Editing a minibinder against the plant protein F25P12-18

The target is the Plant/F25P12-18 protein from Mesangiospermae.

Target sequence: MSQVSAEMKAKSEVYHGDELCQEKTKLLLKEVGLPNGLLPLKDIEECGYEKESGFVWLKQKKTINHKFEKIGKLVSYATEITAYVEVGKIKKLTGVKAKELLVWVTLNEIFVDDPPSGKITFKTPAALFRTFPVSAFVIEEPVKELKNKEEEKEEKEEKQVKQVGNAVEVQEV

Starting binder sequence: NKEKLYKKVDERFSKFIFYLENGDNEKAEKTLFDIKKVVEEEFGLTDEEIFELLEEYLKYYEENQ

A model of the two together, with the target as the first chain:
Amino acid sequence: MSQVSAEMKAKSEVYHGDELCQEKTKLLLKEVGLPNGLLPLKDIEECGYEKESGFVWLKQKKTINHKFEKIGKLVSYATEITAYVEVGKIKKLTGVKAKELLVWVTLNEIFVDDPPSGKITFKTPAALFRTFPVSAFVIEEPVKELKNKEEEKEEKEEKQVKQVGNAVEVQEV
Amino acid sequence: NKEKLYKKVDERFSKFIFYLENGDNEKAEKTLFDIKKVVEEEFGLTDEEIFELLEEYLKYYEENQ
Repeated sequence: MSQVSAEMKAKSEVYHGDELCQEKTKLLLKEVGLPNGLLPLKDIEECGYEKESGFVWLKQKKTINHKFEKIGKLVSYATEITAYVEVGKIKKLTGVKAKELLVWVTLNEIFVDDPPSGKITFKTPAALFRTFPVSAFVIEEPVKELKNKEEEKEEKEEKQVKQVGNAVEVQEV
Repeated sequence: NKEKLYKKVDERFSKFIFYLENGDNEKAEKTLFDIKKVVEEEFGLTDEEIFELLEEYLKYYEENQ
């Protein structure tokens, strides 16, 4: 049962394909002040955003389980996820559950404090809350790889020689 | 009175475990929320304290089968 109507799609910015949808999702999370690793979906087929209401959806090929290692919590992401986003908050969230006490518990709201405190809170329909550090949901990009790729390519270490225009070193593993 | 409250929690916890063992996540989730409501009303615990209490119950249950 899809929660995204044809009327909603007609009013929305709609994107297809994993790479583009991953990019758009991370940009929206950043724009509303939420950590970029909050929705670690895979193989996203379609996503959409209706900016007047804040309605968003993401469709991925398979349900996935993701473990947030810094907090030791397992979170399940269904094939269709919908929500309404606003600054610092995701409301009416569907398709996301966290494993608590051996049971999958529905999450319906996620928010950070205003002013920011470094904490992010996850809420269930029964008003049960969990609060964690925002840093547990941040994905850090390997800056060295990006820079090394274009004008020097880049690293540490050994061949390298250096300096200079021989950005031939690659870090591995 | 405390004994009656613990008995109510224990009974619900038994149902919770029963549903978990039978793979009925929906009923297990609802039972968890029911336990949360009872513990909050009778003990005035915070959500963090409720999670800690239930984790202790689960650990004790697992250790005693």

All structures and binding outcomes here come from computed models of the complex, not from measurements.

The first step puts tyrosine in place of Asn25, in the binder's second helix, and is predicted to weaken binding. Asparagine lies against the target's Trp104 and hydrogen bonds to its backbone. With tyrosine, the binder has no reliable placement on the target. A large ring probably cannot reproduce the close approach of a small amide to a strand backbone. The starting design remains the current lead.

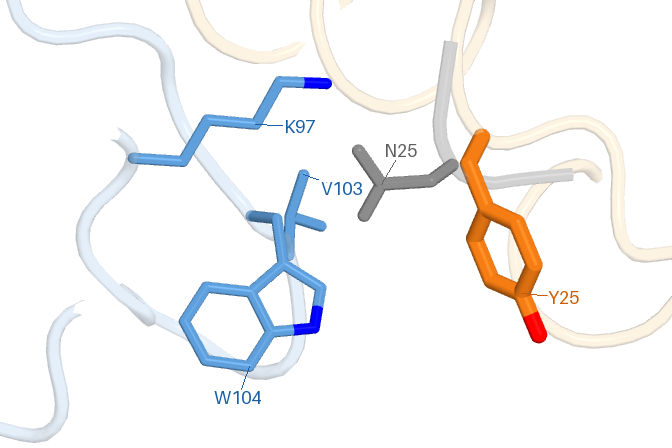
Tyrosine (orange) in place of the binder's Asn25 (gray), with target residues Lys97, Val103 and Trp104 in blue. These views use one predicted model apiece and draw its polar contacts as dashes; the discussion ignores those that don't recur across predictions.

Glutamine in place of Asp47, in the third helix, brings a large predicted gain. Both residues touch the target's Phe129 and hydrogen bond to its backbone, while only aspartate also touches Leu128. The binder's Phe16 and Glu55 lose contact with target Leu101, so the contacts alone do not explain the gain. A longer, neutral amide may suit this backbone better than a charged group that is costly to bury. This variant becomes the current lead.

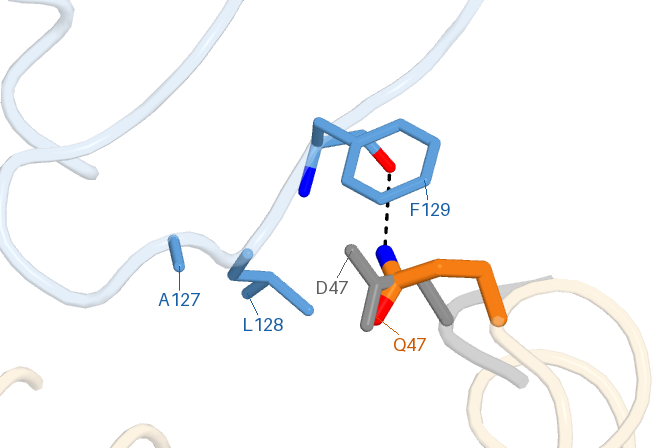
Glutamine in place of Asp47, with the target's Ala127, Leu128 and Phe129.

With glutamate in place of Ala28, in the second helix, the design scores far below the current lead. Alanine only grazes the target's Val103, and the glutamate variant yields no trustworthy model of the complex. There is probably too little room here for a long side chain, and a charge is a poor partner for valine. Alanine stays.

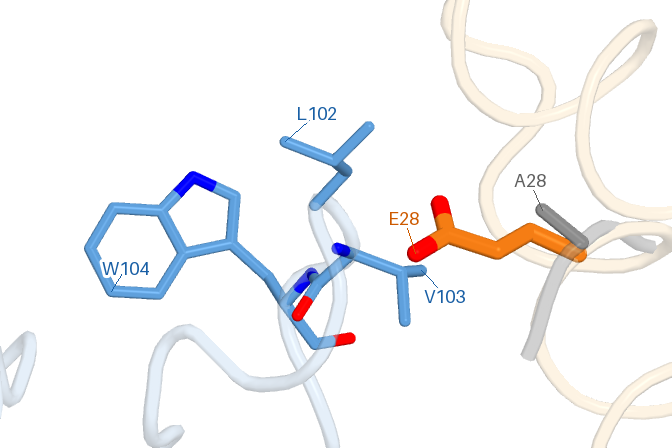
Glutamate in place of Ala28, overlaid on the earlier design's pose, with the target's Leu102, Val103 and Trp104.

One position along, aspartate in place of Glu29 is expected to hurt binding greatly. Glutamate rests against the target's Val105 and hydrogen bonds to both the backbone and the side chain of Thr106. With aspartate, the binder's position becomes uncertain. The charge is unchanged but the side chain is one carbon shorter, which suggests that the acidic group needs glutamate's full reach. The edit is dropped.

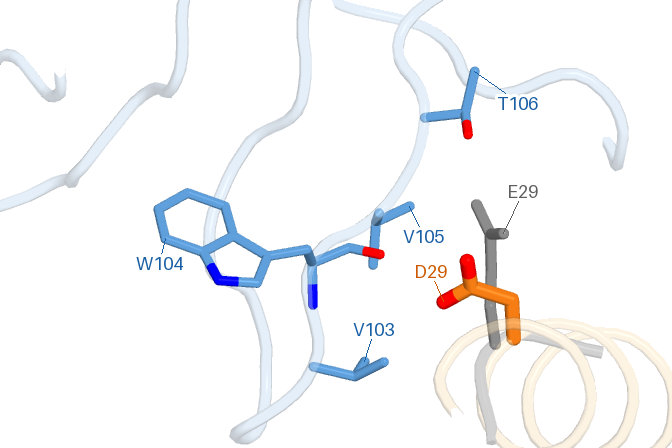
Aspartate in place of Glu29, overlaid on the earlier design's pose, with target residues Val103 through Thr106.

Arginine in place of Leu32, also in the second helix, makes a much poorer predicted binder. In the current lead, this leucine nestles against the target's Leu101 and Leu128, whereas the arginine variant cannot be placed with confidence. A charged group among leucines would give up water without finding a polar partner, a likely reason for the loss. Leucine is retained.

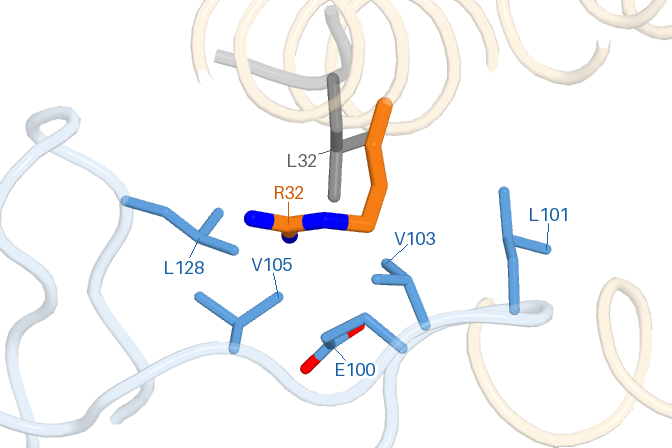
Arginine in place of Leu32, with the target's Glu100, Leu101, Val103, Val105 and Leu128.

The next step tries tyrosine in place of Asn25 again, now in the design carrying Gln47, and the predicted loss is large. As before, an asparagine that touches target Trp104 and bonds to its backbone is removed, and no dependable binding arrangement emerges. The gain at position 47 does not appear to make this anchor dispensable, and the current lead stands.

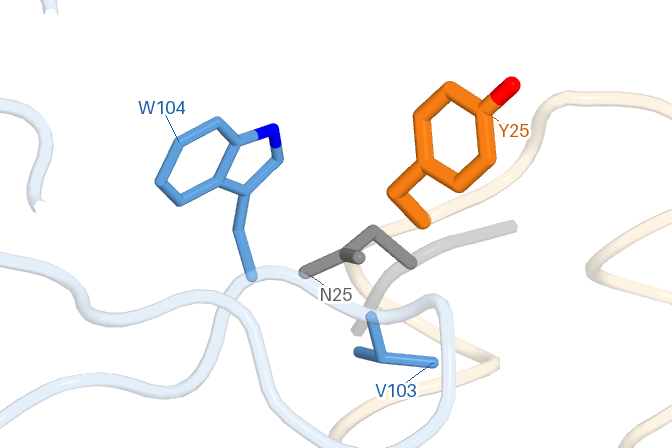
Tyrosine in place of Asn25, with the target's Val103 and Trp104.

Methionine in place of Asn25 scores far below the current lead. It too leaves the modelled complex uncertain. Methionine is slimmer and more flexible than tyrosine, but it has no amide to offer the backbone of target Trp104. Together, these variants suggest that the position depends on asparagine's short reach and hydrogen bonding, so Asn25 is kept.

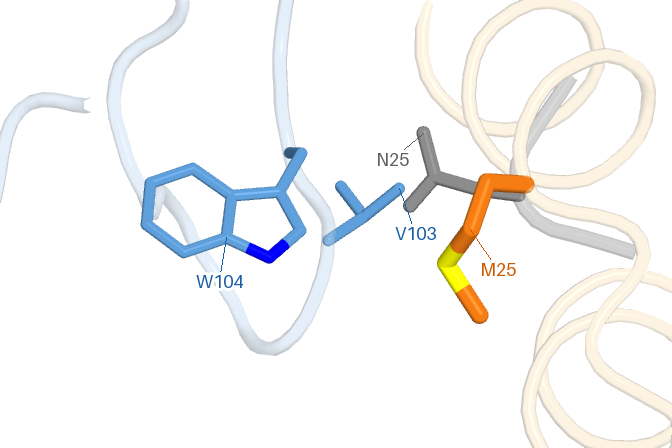
Methionine in place of Asn25, overlaid on the earlier design's pose, with the target's Val103 and Trp104.

In the third helix, proline in place of Leu58 is predicted to weaken binding. Leucine meets Leu101 and Leu102 in a target loop, while proline keeps no consistent contact. The binder's Leu32 and Phe51 also let go of target Leu101, and its Phe33 leaves target Leu128. Proline cannot donate the backbone hydrogen bond a helix needs, so a distorted helix could explain these wider losses. The edit is set aside.

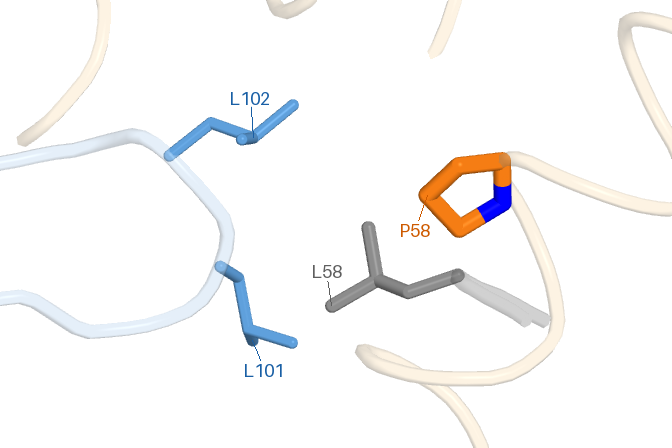
Proline in place of Leu58, with the target's Leu101 and Leu102.

Phenylalanine in place of Lys36, in the second helix, is expected to help. Old and new side chains both lean on the target's Leu128, but the ring offers a broad, uncharged surface that plausibly suits leucine better. Elsewhere, the binder's Phe16 regains target Leu101 and its Phe51 meets target Glu100, although the salt bridge from binder Glu55 to target Arg130 disappears. Phe36 joins Gln47 in the current lead.

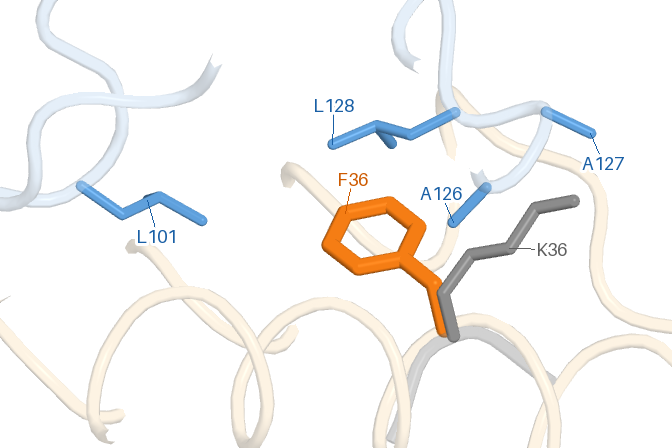
Phenylalanine in place of Lys36, with the target's Leu101, Ala126, Ala127 and Leu128.

Back in the third helix, valine in place of Leu58 scores above the current lead. Unlike proline, valine preserves the contacts with target Leu101 and Leu102. The binder's Tyr61 now reaches target Leu102, and its Gln47 adds a hydrogen bond to the backbone of target Ala127, while the contacts that Phe16 and Phe51 gained in the previous step vanish. A smaller hydrophobic side chain may let the helix settle more favorably against the target. Val58 is carried forward.

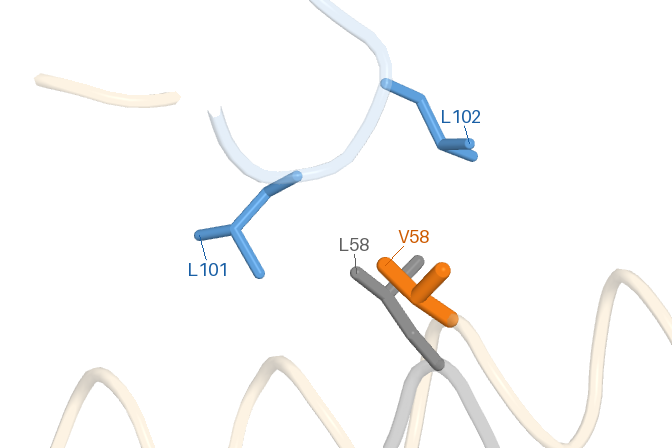
Valine in place of Leu58, with the target's Leu101 and Leu102.

Aspartate in place of Leu32, in the second helix, gives a large predicted loss. Leucine sits against target Leu101 in the current lead, and with aspartate the model finds no convincing way to seat the binder. Both a positive and a negative residue have now fared badly here, which points to a need for nonpolar surface. Leu32 stays.

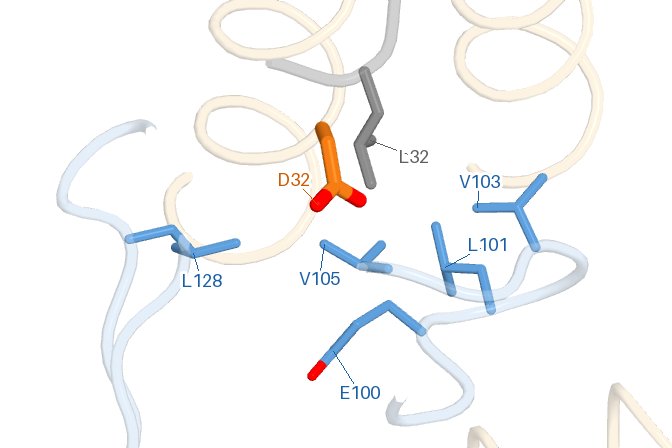
Aspartate in place of Leu32, with the target's Glu100, Leu101, Val103, Val105 and Leu128.

Isoleucine in place of Glu29 makes a poorer predicted binder. It touches target Val103 instead of Val105, and its side chain cannot hydrogen bond to Thr106. The binder's Asn25 loses its hold on target Trp104, and its Leu20 leaves target Val103. Binder Glu55 forms a salt bridge with target Lys73 but also approaches the like charge of target Glu100. The binder seems to shift without glutamate's hydrogen bonds, and the edit is not kept.

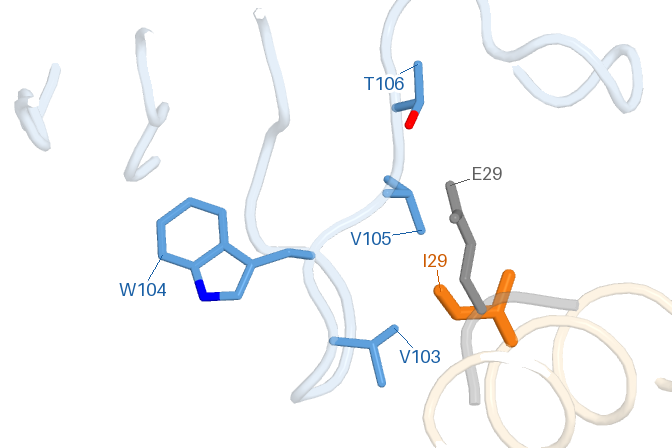
Isoleucine in place of Glu29, with target residues Val103 through Thr106.

Near the end of the third helix, isoleucine in place of Glu62 leaves predicted binding about the same. Either side chain only brushes the target's Leu102. Hydrophobic surface presumably adds little when it is too peripheral to be buried, and the current lead keeps glutamate.

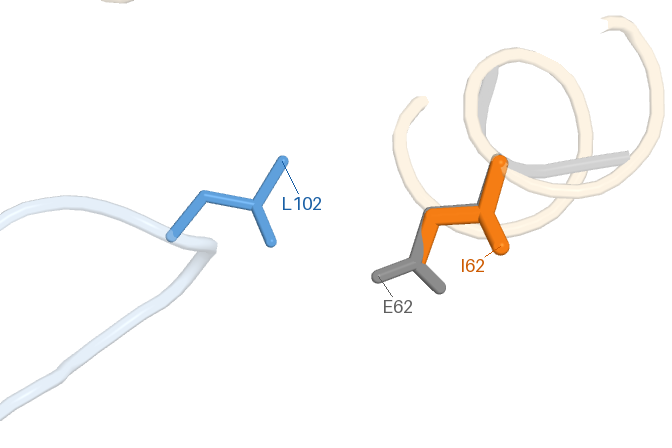
Isoleucine in place of Glu62, with the target's Leu102.

Arginine in place of Glu48, earlier in the same helix, scores about level with the current lead. Neither residue has a lasting contact with the target, which probably explains why even a charge reversal matters so little, right beside the influential position 47. The edit is not carried forward.

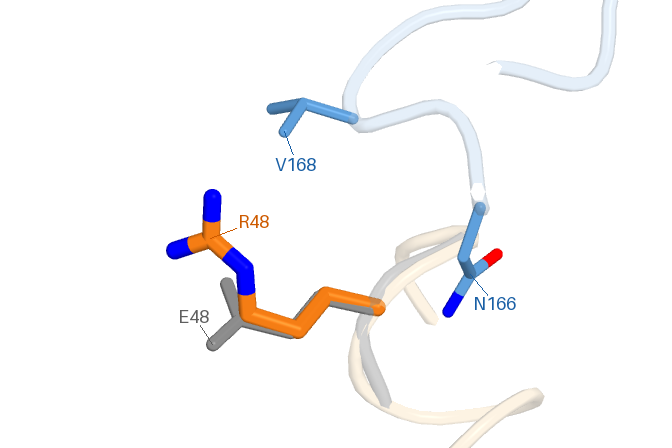
Arginine in place of Glu48, with the earlier binder overlaid on the new pose and the target's Asn166 and Val168 drawn.

Threonine in place of Tyr61, also in the third helix, is predicted to weaken binding sharply. Tyrosine lies against target Leu102, whereas threonine does not steadily reach the target. New contacts from binder Phe51 to target Glu100 and from binder Glu55 to target Leu101 do not compensate. The ring's reach over the hydrophobic loop seems important, and threonine's lower preference for helices may add to the loss. Tyrosine remains.

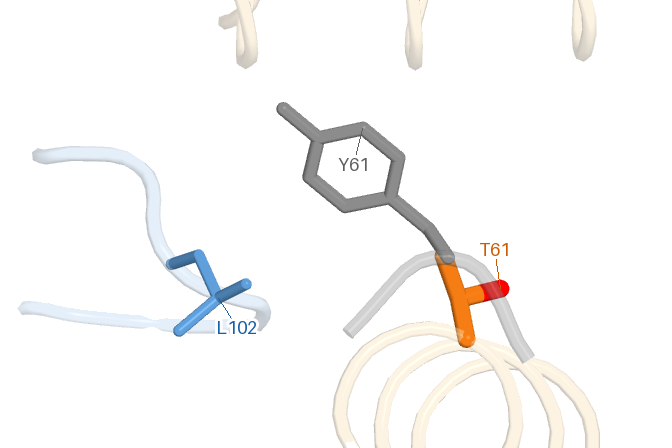
Threonine in place of Tyr61, with the target's Leu102.

With isoleucine in place of Ala28, in the second helix, the predicted loss is large. Isoleucine makes fuller contact with target Val103 than alanine does, but binder Leu20 loses that same valine, and binder Asn25 no longer touches or bonds to target Trp104. The binder's Glu55 again pairs with target Lys73 while nearing target Glu100. Since both glutamate and isoleucine fare badly here, bulk is the likely problem, prying neighboring contacts apart. Alanine is retained.

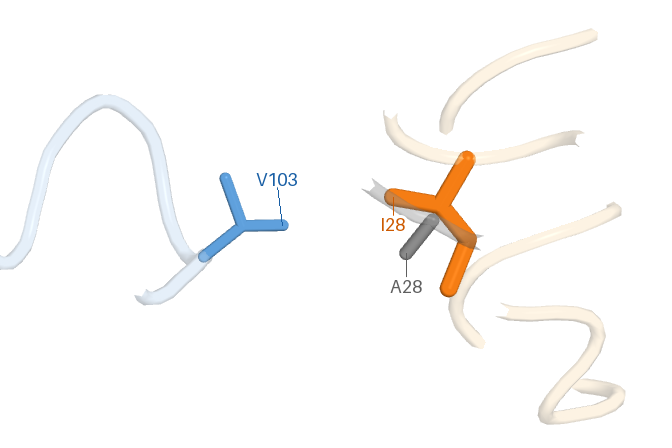
Isoleucine in place of Ala28, with the target's Val103.

The best design of the series has phenylalanine in place of Lys36, glutamine in place of Asp47 and valine in place of Leu58. It scores far above the starting design, and its interface is modelled with confidence.

Final binder sequence: NKEKLYKKVDERFSKFIFYLENGDNEKAEKTLFDIFKVVEEEFGLTQEEIFELLEEYVKYYEENQ

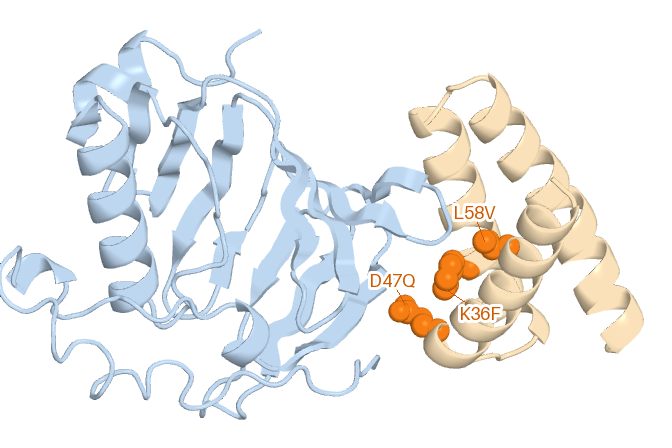
The whole final complex, with the target in pale blue, the binder in pale orange and the edited side chains Phe36, Gln47 and Val58 as orange spheres.

Against this target, the predictions favor hydrophobic cover for the loop residues Leu101 and Leu102 and the nearby strands. The binder's Leu32, Phe36, Phe51, Leu54 and Val58 gather around target Leu101, and its Leu20, Val58 and Tyr61 meet target Leu102. Binder Phe16 and Leu20 cover target Val103, while binder Phe33 spans the target's Val105, Thr124, Ala126 and Leu128. Among the residues tried, the preferences are leucine at 32, aromatic rings at 36 and 61, and a compact valine at 58.

The predictions also favor polar side chains of just the length to reach the target's backbone: asparagine at 25 for Trp104, glutamate at 29 for Thr106, and glutamine at 47 for Ala127 and Phe129. Binder position 28 is best left small, while 48 and 62 appear tolerant, each on the evidence of a single edit. The changes to avoid are charge at 32, bulk at 28, proline at 58, a short side chain at 61, and replacements at 25 or 29 that give up their hydrogen bonds.